# Minibinder changes against an arsenate reductase

The target was arsenate reductase (glutaredoxin) from a Poribacteria bacterium.

Target sequence: MAKDWTLYHNPGCSKSRAAMAYLTDEGIDVDVVEYLDAPPTEGDIRNLLGKLGLAVRDIIRDGEDEYDEAGLGDETLSDGALIAAIVKQPILLQRPIIVRGDSAVIGRPTETIDDLR

Starting binder: DDDYSPRERAFDRLMEAVWLRYRKARTPFAETKFIVRTALRLFRRERRPPEDVIRVVDELLAEYRRMQ

The two are predicted to dock like this:
Amino acid sequence: MAKDWTLYHNPGCSKSRAAMAYLTDEGIDVDVVEYLDAPPTEGDIRNLLGKLGLAVRDIIRDGEDEYDEAGLGDETLSDGALIAAIVKQPILLQRPIIVRGDSAVIGRPTETIDDLR
Amino acid sequence: DDDYSPRERAFDRLMEAVWLRYRKARTPFAETKFIVRTALRLFRRERRPPEDVIRVVDELLAEYRRMQ
Repeated sequence: MAKDWTLYHNPGCSKSRAAMAYLTDEGIDVDVVEYLDAPPTEGDIRNLLGKLGLAVRDIIRDGEDEYDEAGLGDETLSDGALIAAIVKQPILLQRPIIVRGDSAVIGRPTETIDDLR
Repeated sequence: DDDYSPRERAFDRLMEAVWLRYRKARTPFAETKFIVRTALRLFRRERRPPEDVIRVVDELLAEYRRMQ
């Protein structure tokens, strides 16, 4: 049976580890995607945006060196170009992202996961 | 470990403030979506500092509530 919950996880990130702990402590069986090792496809990112109800710039970490290196401050870049940049440099993806069914949240702070219960 | 960037630390400070100010008291789901989307737009796309984001969210949420 496919799991109802998915966690986009970075084990090196304290907030991502807190999300994992939250889900485990609540007894939730979660499908863990370590997205730095298994980068999301463009389709996966578009699906996440729909579930989050957000625009692509809302989920790009604009404080990463990779943001400036890829020139992402250029406001004329298309959504497609921005999504492709995340695929190429998955560190740019905001984390953690928790998905349940047709909804998702950014787990910052961790208590935001309550919105999916 | 993951928030060495002042910008990303500011994001976390902002979203903690959003949680404490608007959402801890079990805000309705529609208002939660409005609050989060508005805060992200102001911070990421308009690049406002966190304290300015909170001020503007207060104003816009009050207007949103009047239209319900």

All structures and outcomes here were computed, and none was checked by experiment.

## R7D

In the starting design, R7 on the binder's first helix lay against target D62 and G63 and formed a salt bridge with D62. Changing it to aspartate was computed to be strongly unfavorable. The mutant had no reliable binding pose, probably because an attraction to D62 had become a repulsion.

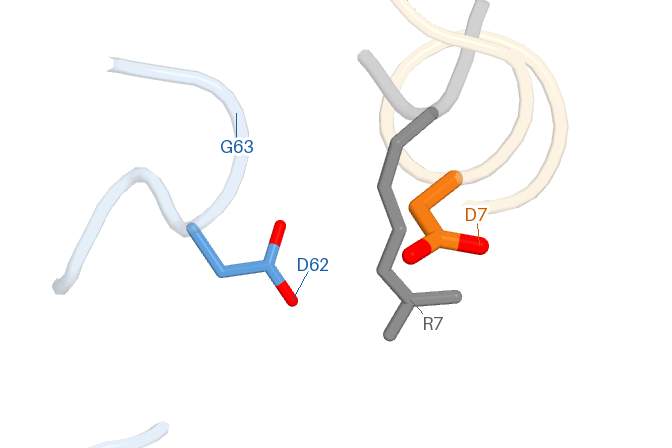
R7D beside target D62 and G63, with the old side chain gray, the new one orange and target residues blue. Each close-up shows one of several predicted models, with close polar atoms joined by dashes; only those that persist from model to model count as bonds in the text.

## L40D

Binder L40, on the second helix, rested against target L54 and D58. Aspartate here was computed to be highly unfavorable, and no dependable complex emerged. The change likely removed a hydrophobic partner for L54 while bringing a negative charge up to D58.

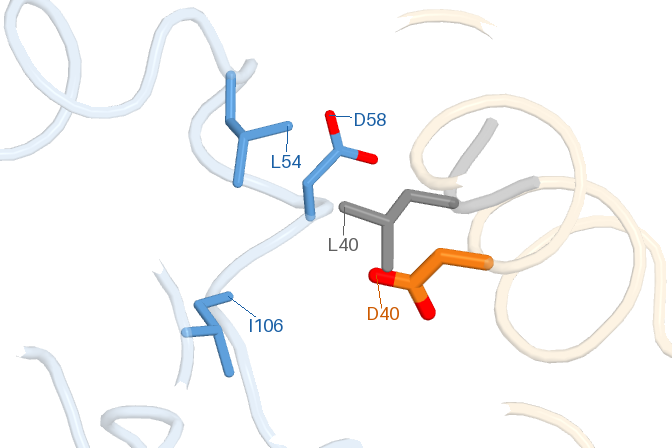
L40D with target L54, D58 and I106.

## R23F

R23, on the binder's first helix, formed a salt bridge with target D115. The phenylalanine mutant was computed to be unfavorable. F23 only grazed D115, and binder D3 lost its bridge to target R61, although binder E8 and R45 found new partners in target Q94 and E75. An aromatic ring may have been a poor fit for this acidic patch.

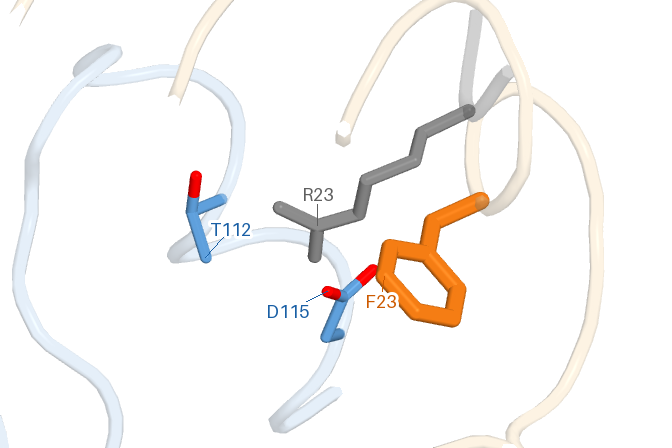
R23F with target T112 and D115.

## R48L

Binder R48 sat in a loop and had no lasting contact with the target. Leucine was computed to be favorable, and this mutant replaced the start as the running best. L48 made no steady contact either, and the bridge from binder R23 to target D115 disappeared. The contacts did not explain the gain, but they suggested that this bridge was dispensable.

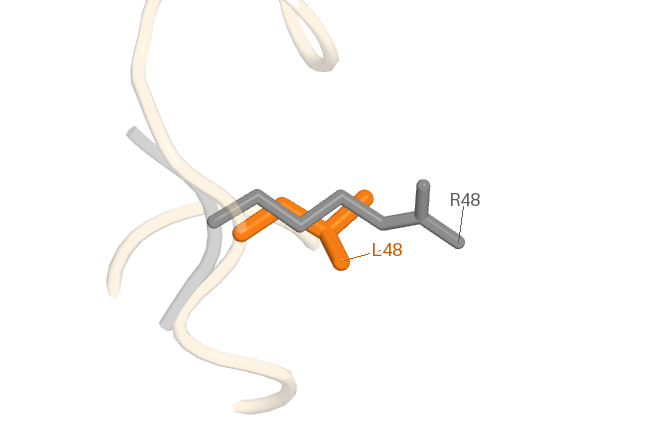
R48L, with no target residue near enough to draw.

## Y22R

Y22, on the binder's first helix, lightly brushed target T112 and D115. The change to arginine was computed to be very unfavorable, leaving no trustworthy pose. Such light contacts did not account for so large an effect. Perhaps the ring helped support the binder's own fold.

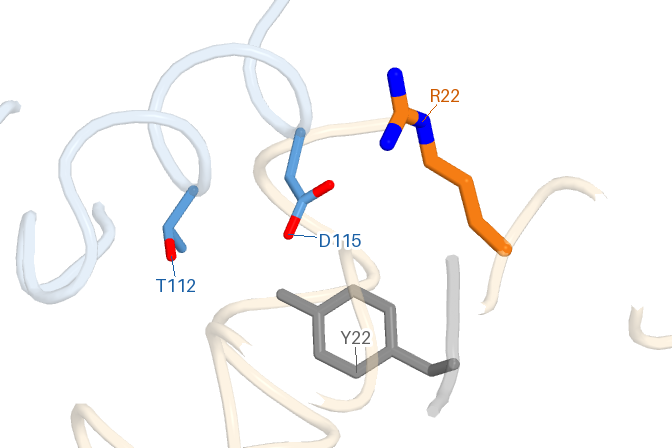
Y22R, overlaid on the earlier design's pose, with target T112 and D115.

## S5T

Binder S5, in the loop before the first helix, hydrogen-bonded to the backbone of target G63. Threonine was computed to be unfavorable. T5 had no steady contact, and binder E8 lost its hold on target G63 and the D62 backbone. Binder F11 reached target Q94 and the R23 bridge to target D115 returned, but these did not compensate. The added methyl group may have disturbed the close approach to the target loop.

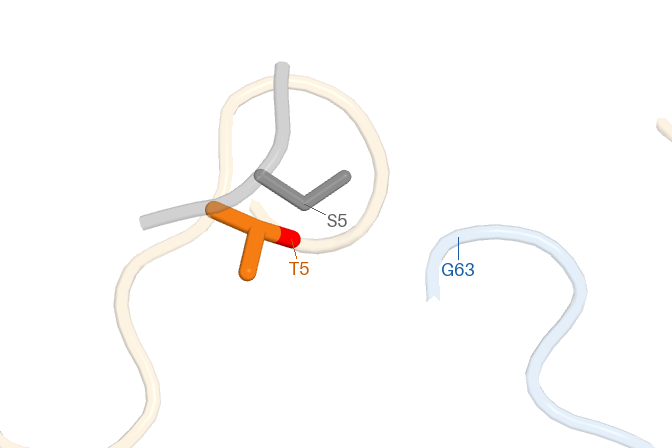
S5T beside target G63.

## R7N

Binder R7 still lay along target D62 and G63, bridged to D62. With asparagine in its place, the result was computed to be strongly unfavorable. N7 hydrogen-bonded to D62 and binder R23 regained target D115, but binder S5 and E8 each lost a contact with G63. A short, neutral side chain apparently could not replace arginine's charge and reach.

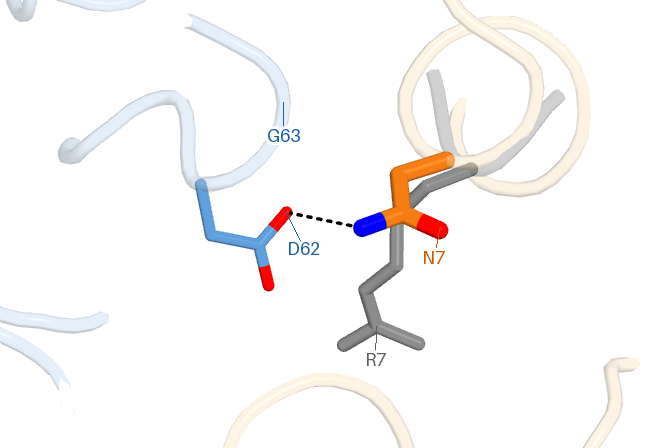
R7N with target D62 and G63.

## D3W

D3, in the binder's opening loop, formed salt bridges with target R61, R95 and R108. Tryptophan there was computed to be unfavorable. W3 held no steady contact, and the only gain was a hydrogen bond from binder R37 to the backbone of target G53. The bulky ring seemed to offer this arginine cluster nothing in exchange for the lost charge.

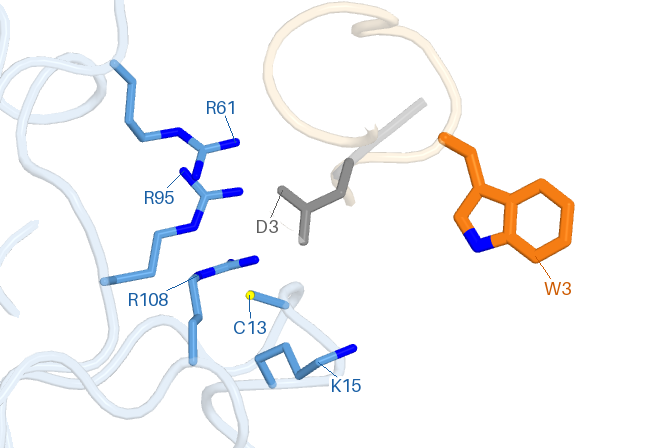
D3W with target C13, K15, R61, R95 and R108.

## F34N

Binder F34, on the second helix, did not steadily touch the target. The asparagine mutant was computed to be favorable and became the running best, carrying R48L+F34N. N34 also stayed out of the interface. Elsewhere, binder D2 gained a hydrogen bond to the backbone of target S14, while binder D3 came near the like-charged target E64. Any benefit was presumably indirect.

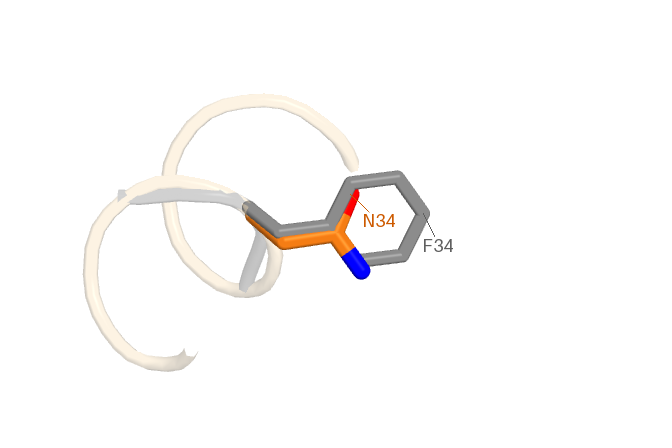
F34N, with no target residue within drawing range.

## R7D on the R48L+F34N background

In the running best, binder R7 retained its contacts with target D62 and G63, including the salt bridge. Aspartate was again computed to be strongly unfavorable. D7 made no steady contact, and binder S5 and E8 lost contacts along target R61 to G63. Binder E8, E16 and W19 gained contacts with target R108, P109 and T112, respectively, without rescuing the mutant. All the results at position 7 pointed to a need for a long, positive side chain opposite D62.

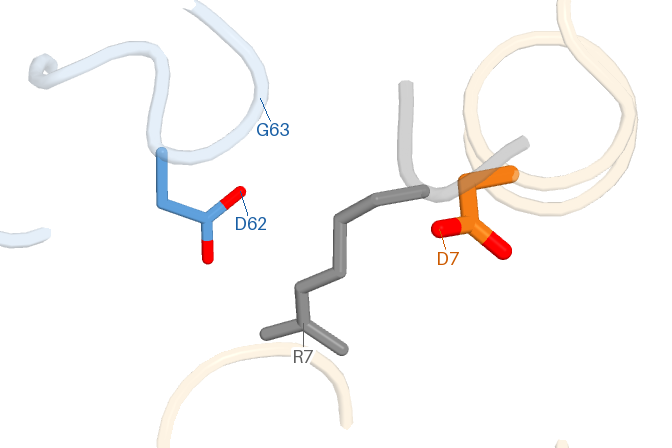
R7D on the R48L+F34N background, with target D62 and G63.

## R44K

R44, on the binder's second helix, lay against target D58 and D62 and formed a salt bridge with D62. Lysine was computed to be favorable, so R44K joined the running best.

K44 kept the bridge and added a hydrogen bond to the backbone of target I60. Binder F11, W19 and Y22 settled against target Q94, T112 and D115, respectively, while binder D2 and S5 lost their hydrogen bonds to target S14 and G63. Lysine's compact charged tip may have fitted this loop better, letting the first helix seat more fully.

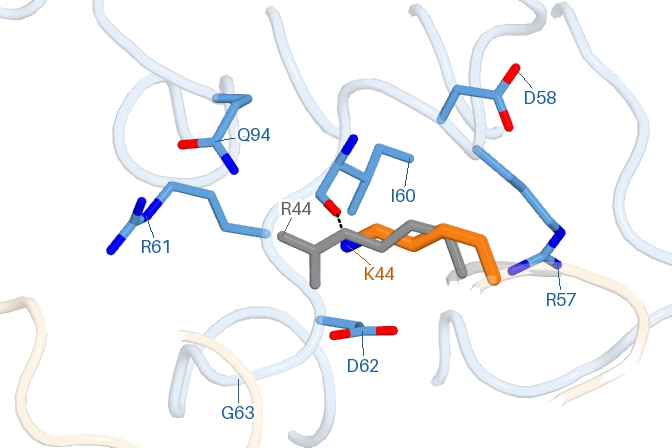
R44K with target R57, D58, I60, R61, D62, G63 and Q94.

## Y22H

Binder Y22 now leaned on target D115 and hydrogen-bonded to it. Histidine was computed to be roughly neutral and was not kept. H22 scarcely reached D115, while binder D2 picked up target S14 and binder K44 met target D58. Given the earlier arginine result, a ring at this position may have mattered more than the hydrogen bond.

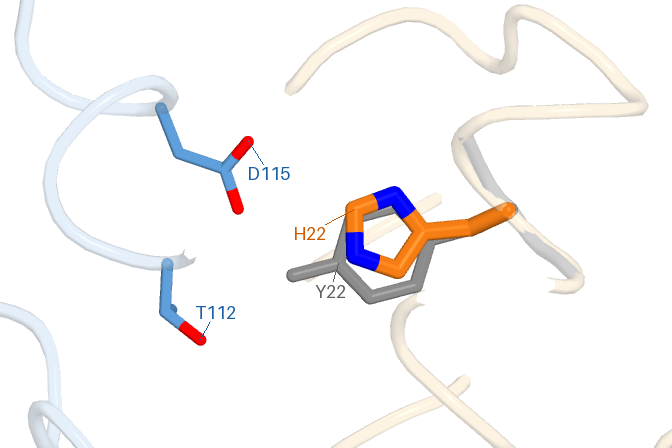
Y22H with target T112 and D115.

## R45Q

Binder R45, on the second helix, sat close to the like-charged target R57. The change to glutamine was computed to make little difference, and the running best stood. Q45 rested against R57 and hydrogen-bonded to target D58, which binder K44 also touched. Relieving the apparent repulsion brought no clear gain, suggesting that it had cost little.

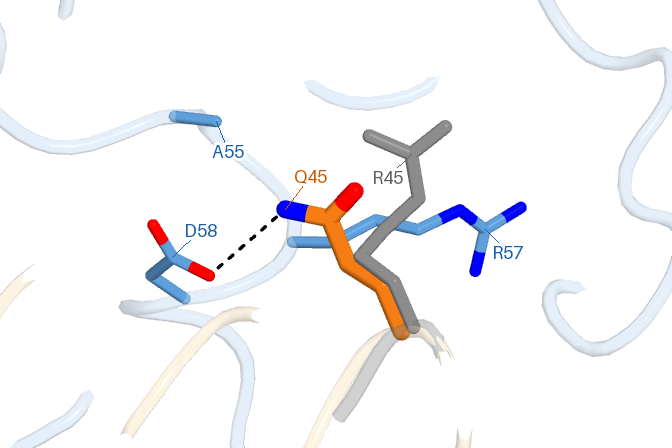
R45Q with target A55, R57 and D58.

## D3K

Binder D3 still bridged target R61, R95 and R108. Reversing its charge was computed to be about neutral, and the change was not carried forward. K3 only skimmed R61, and binder E8 and D12 lost a contact each, with target G63 and R108. However, binder D2 formed a salt bridge with R61. This acidic neighbor may have covered for D3, which it had not done in the tryptophan mutant.

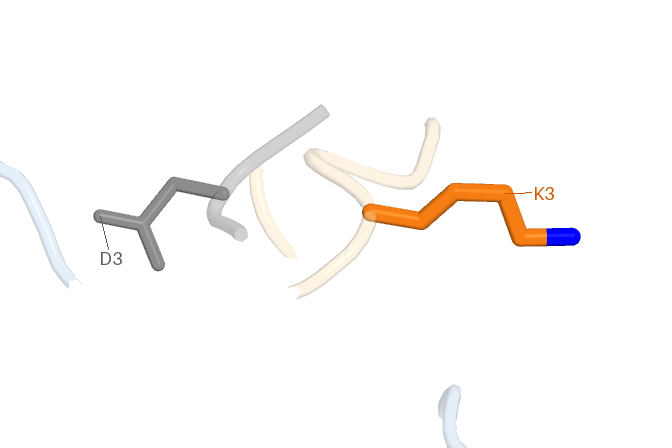
D3K, with the old binder overlaid on the new pose and no target residue close enough to draw.

## L40K

Binder L40 remained against target L54 and D58. Lysine was computed to be strongly unfavorable and gave no credible pose, even though it could in principle have paired with D58. With both charges faring badly here, hydrophobic contact with L54 seemed the likelier requirement.

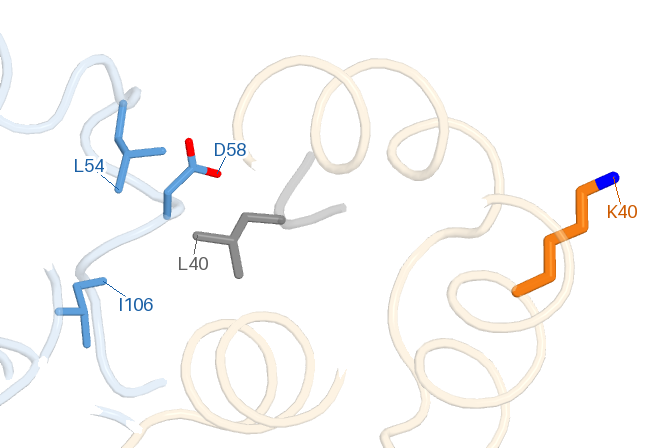
L40K, overlaid on the earlier design's pose, with target L54, D58 and I106.

## R23P

By this point, binder R23 only brushed target D114 and D115. The proline mutant was computed to be highly unfavorable. P23 had no steady contact, binder Y22 let go of D115, and binder K33 lost its hydrogen bond to the backbone of target A104. Binder D1 gained one to the backbone of target S14. Proline lacks the amide hydrogen needed within a helix, so it probably distorted the first helix.

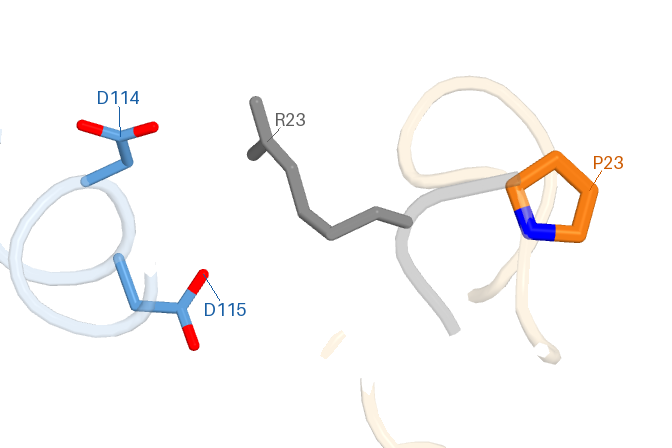
R23P with target D114 and D115.

## The final design

The best design overall was R48L+F34N+R44K. Together these changes were computed to be strongly favorable relative to the start, and the interface was predicted with confidence.

Final binder: DDDYSPRERAFDRLMEAVWLRYRKARTPFAETKNIVRTALRLFKRERLPPEDVIRVVDELLAEYRRMQ

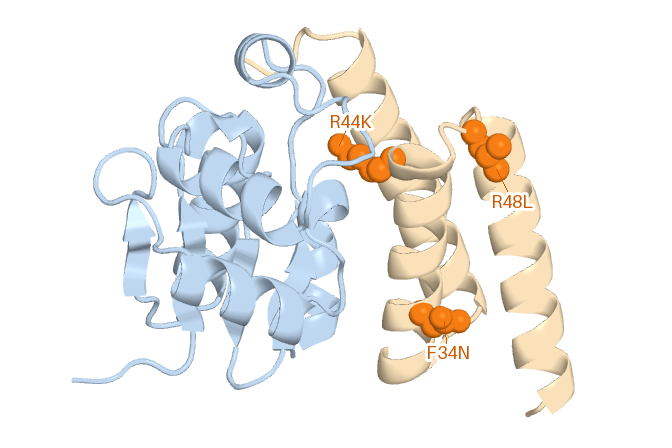
The final complex, with the target pale blue, the binder pale orange and the changed side chains as orange spheres.

## What the predictions favored for this target

The predictions most clearly favored arginine at binder position 7, opposite target D62, and leucine at 40, against target L54 and D58. Lysine was preferred to arginine at 44, where it reached both D62 and the I60 backbone. Away from the interface, N34 and L48 were favored for reasons that remained unclear.

The modelled interface also paired acidic binder residues D3, E8 and D12 with the target's R61, R95 and R108 cluster. Binder F11 supplied an aromatic surface for target Q94 and R108, and W19 did so for P109, E111 and T112. Binder K33 bonded to the target backbone at L52 and A104, and R47 added a bridge to D62. Of these positions, only 3 was varied, and it tolerated lysine with an acidic neighbor present. Position 22 accepted tyrosine or histidine, and 45 accepted arginine or glutamine.

The changes to avoid, by these predictions, were a short acidic or neutral side chain at 7, either charge at 40, arginine at 22 and proline at 23. Tryptophan at 3, threonine at 5 and phenylalanine at 23 carried smaller but clear penalties.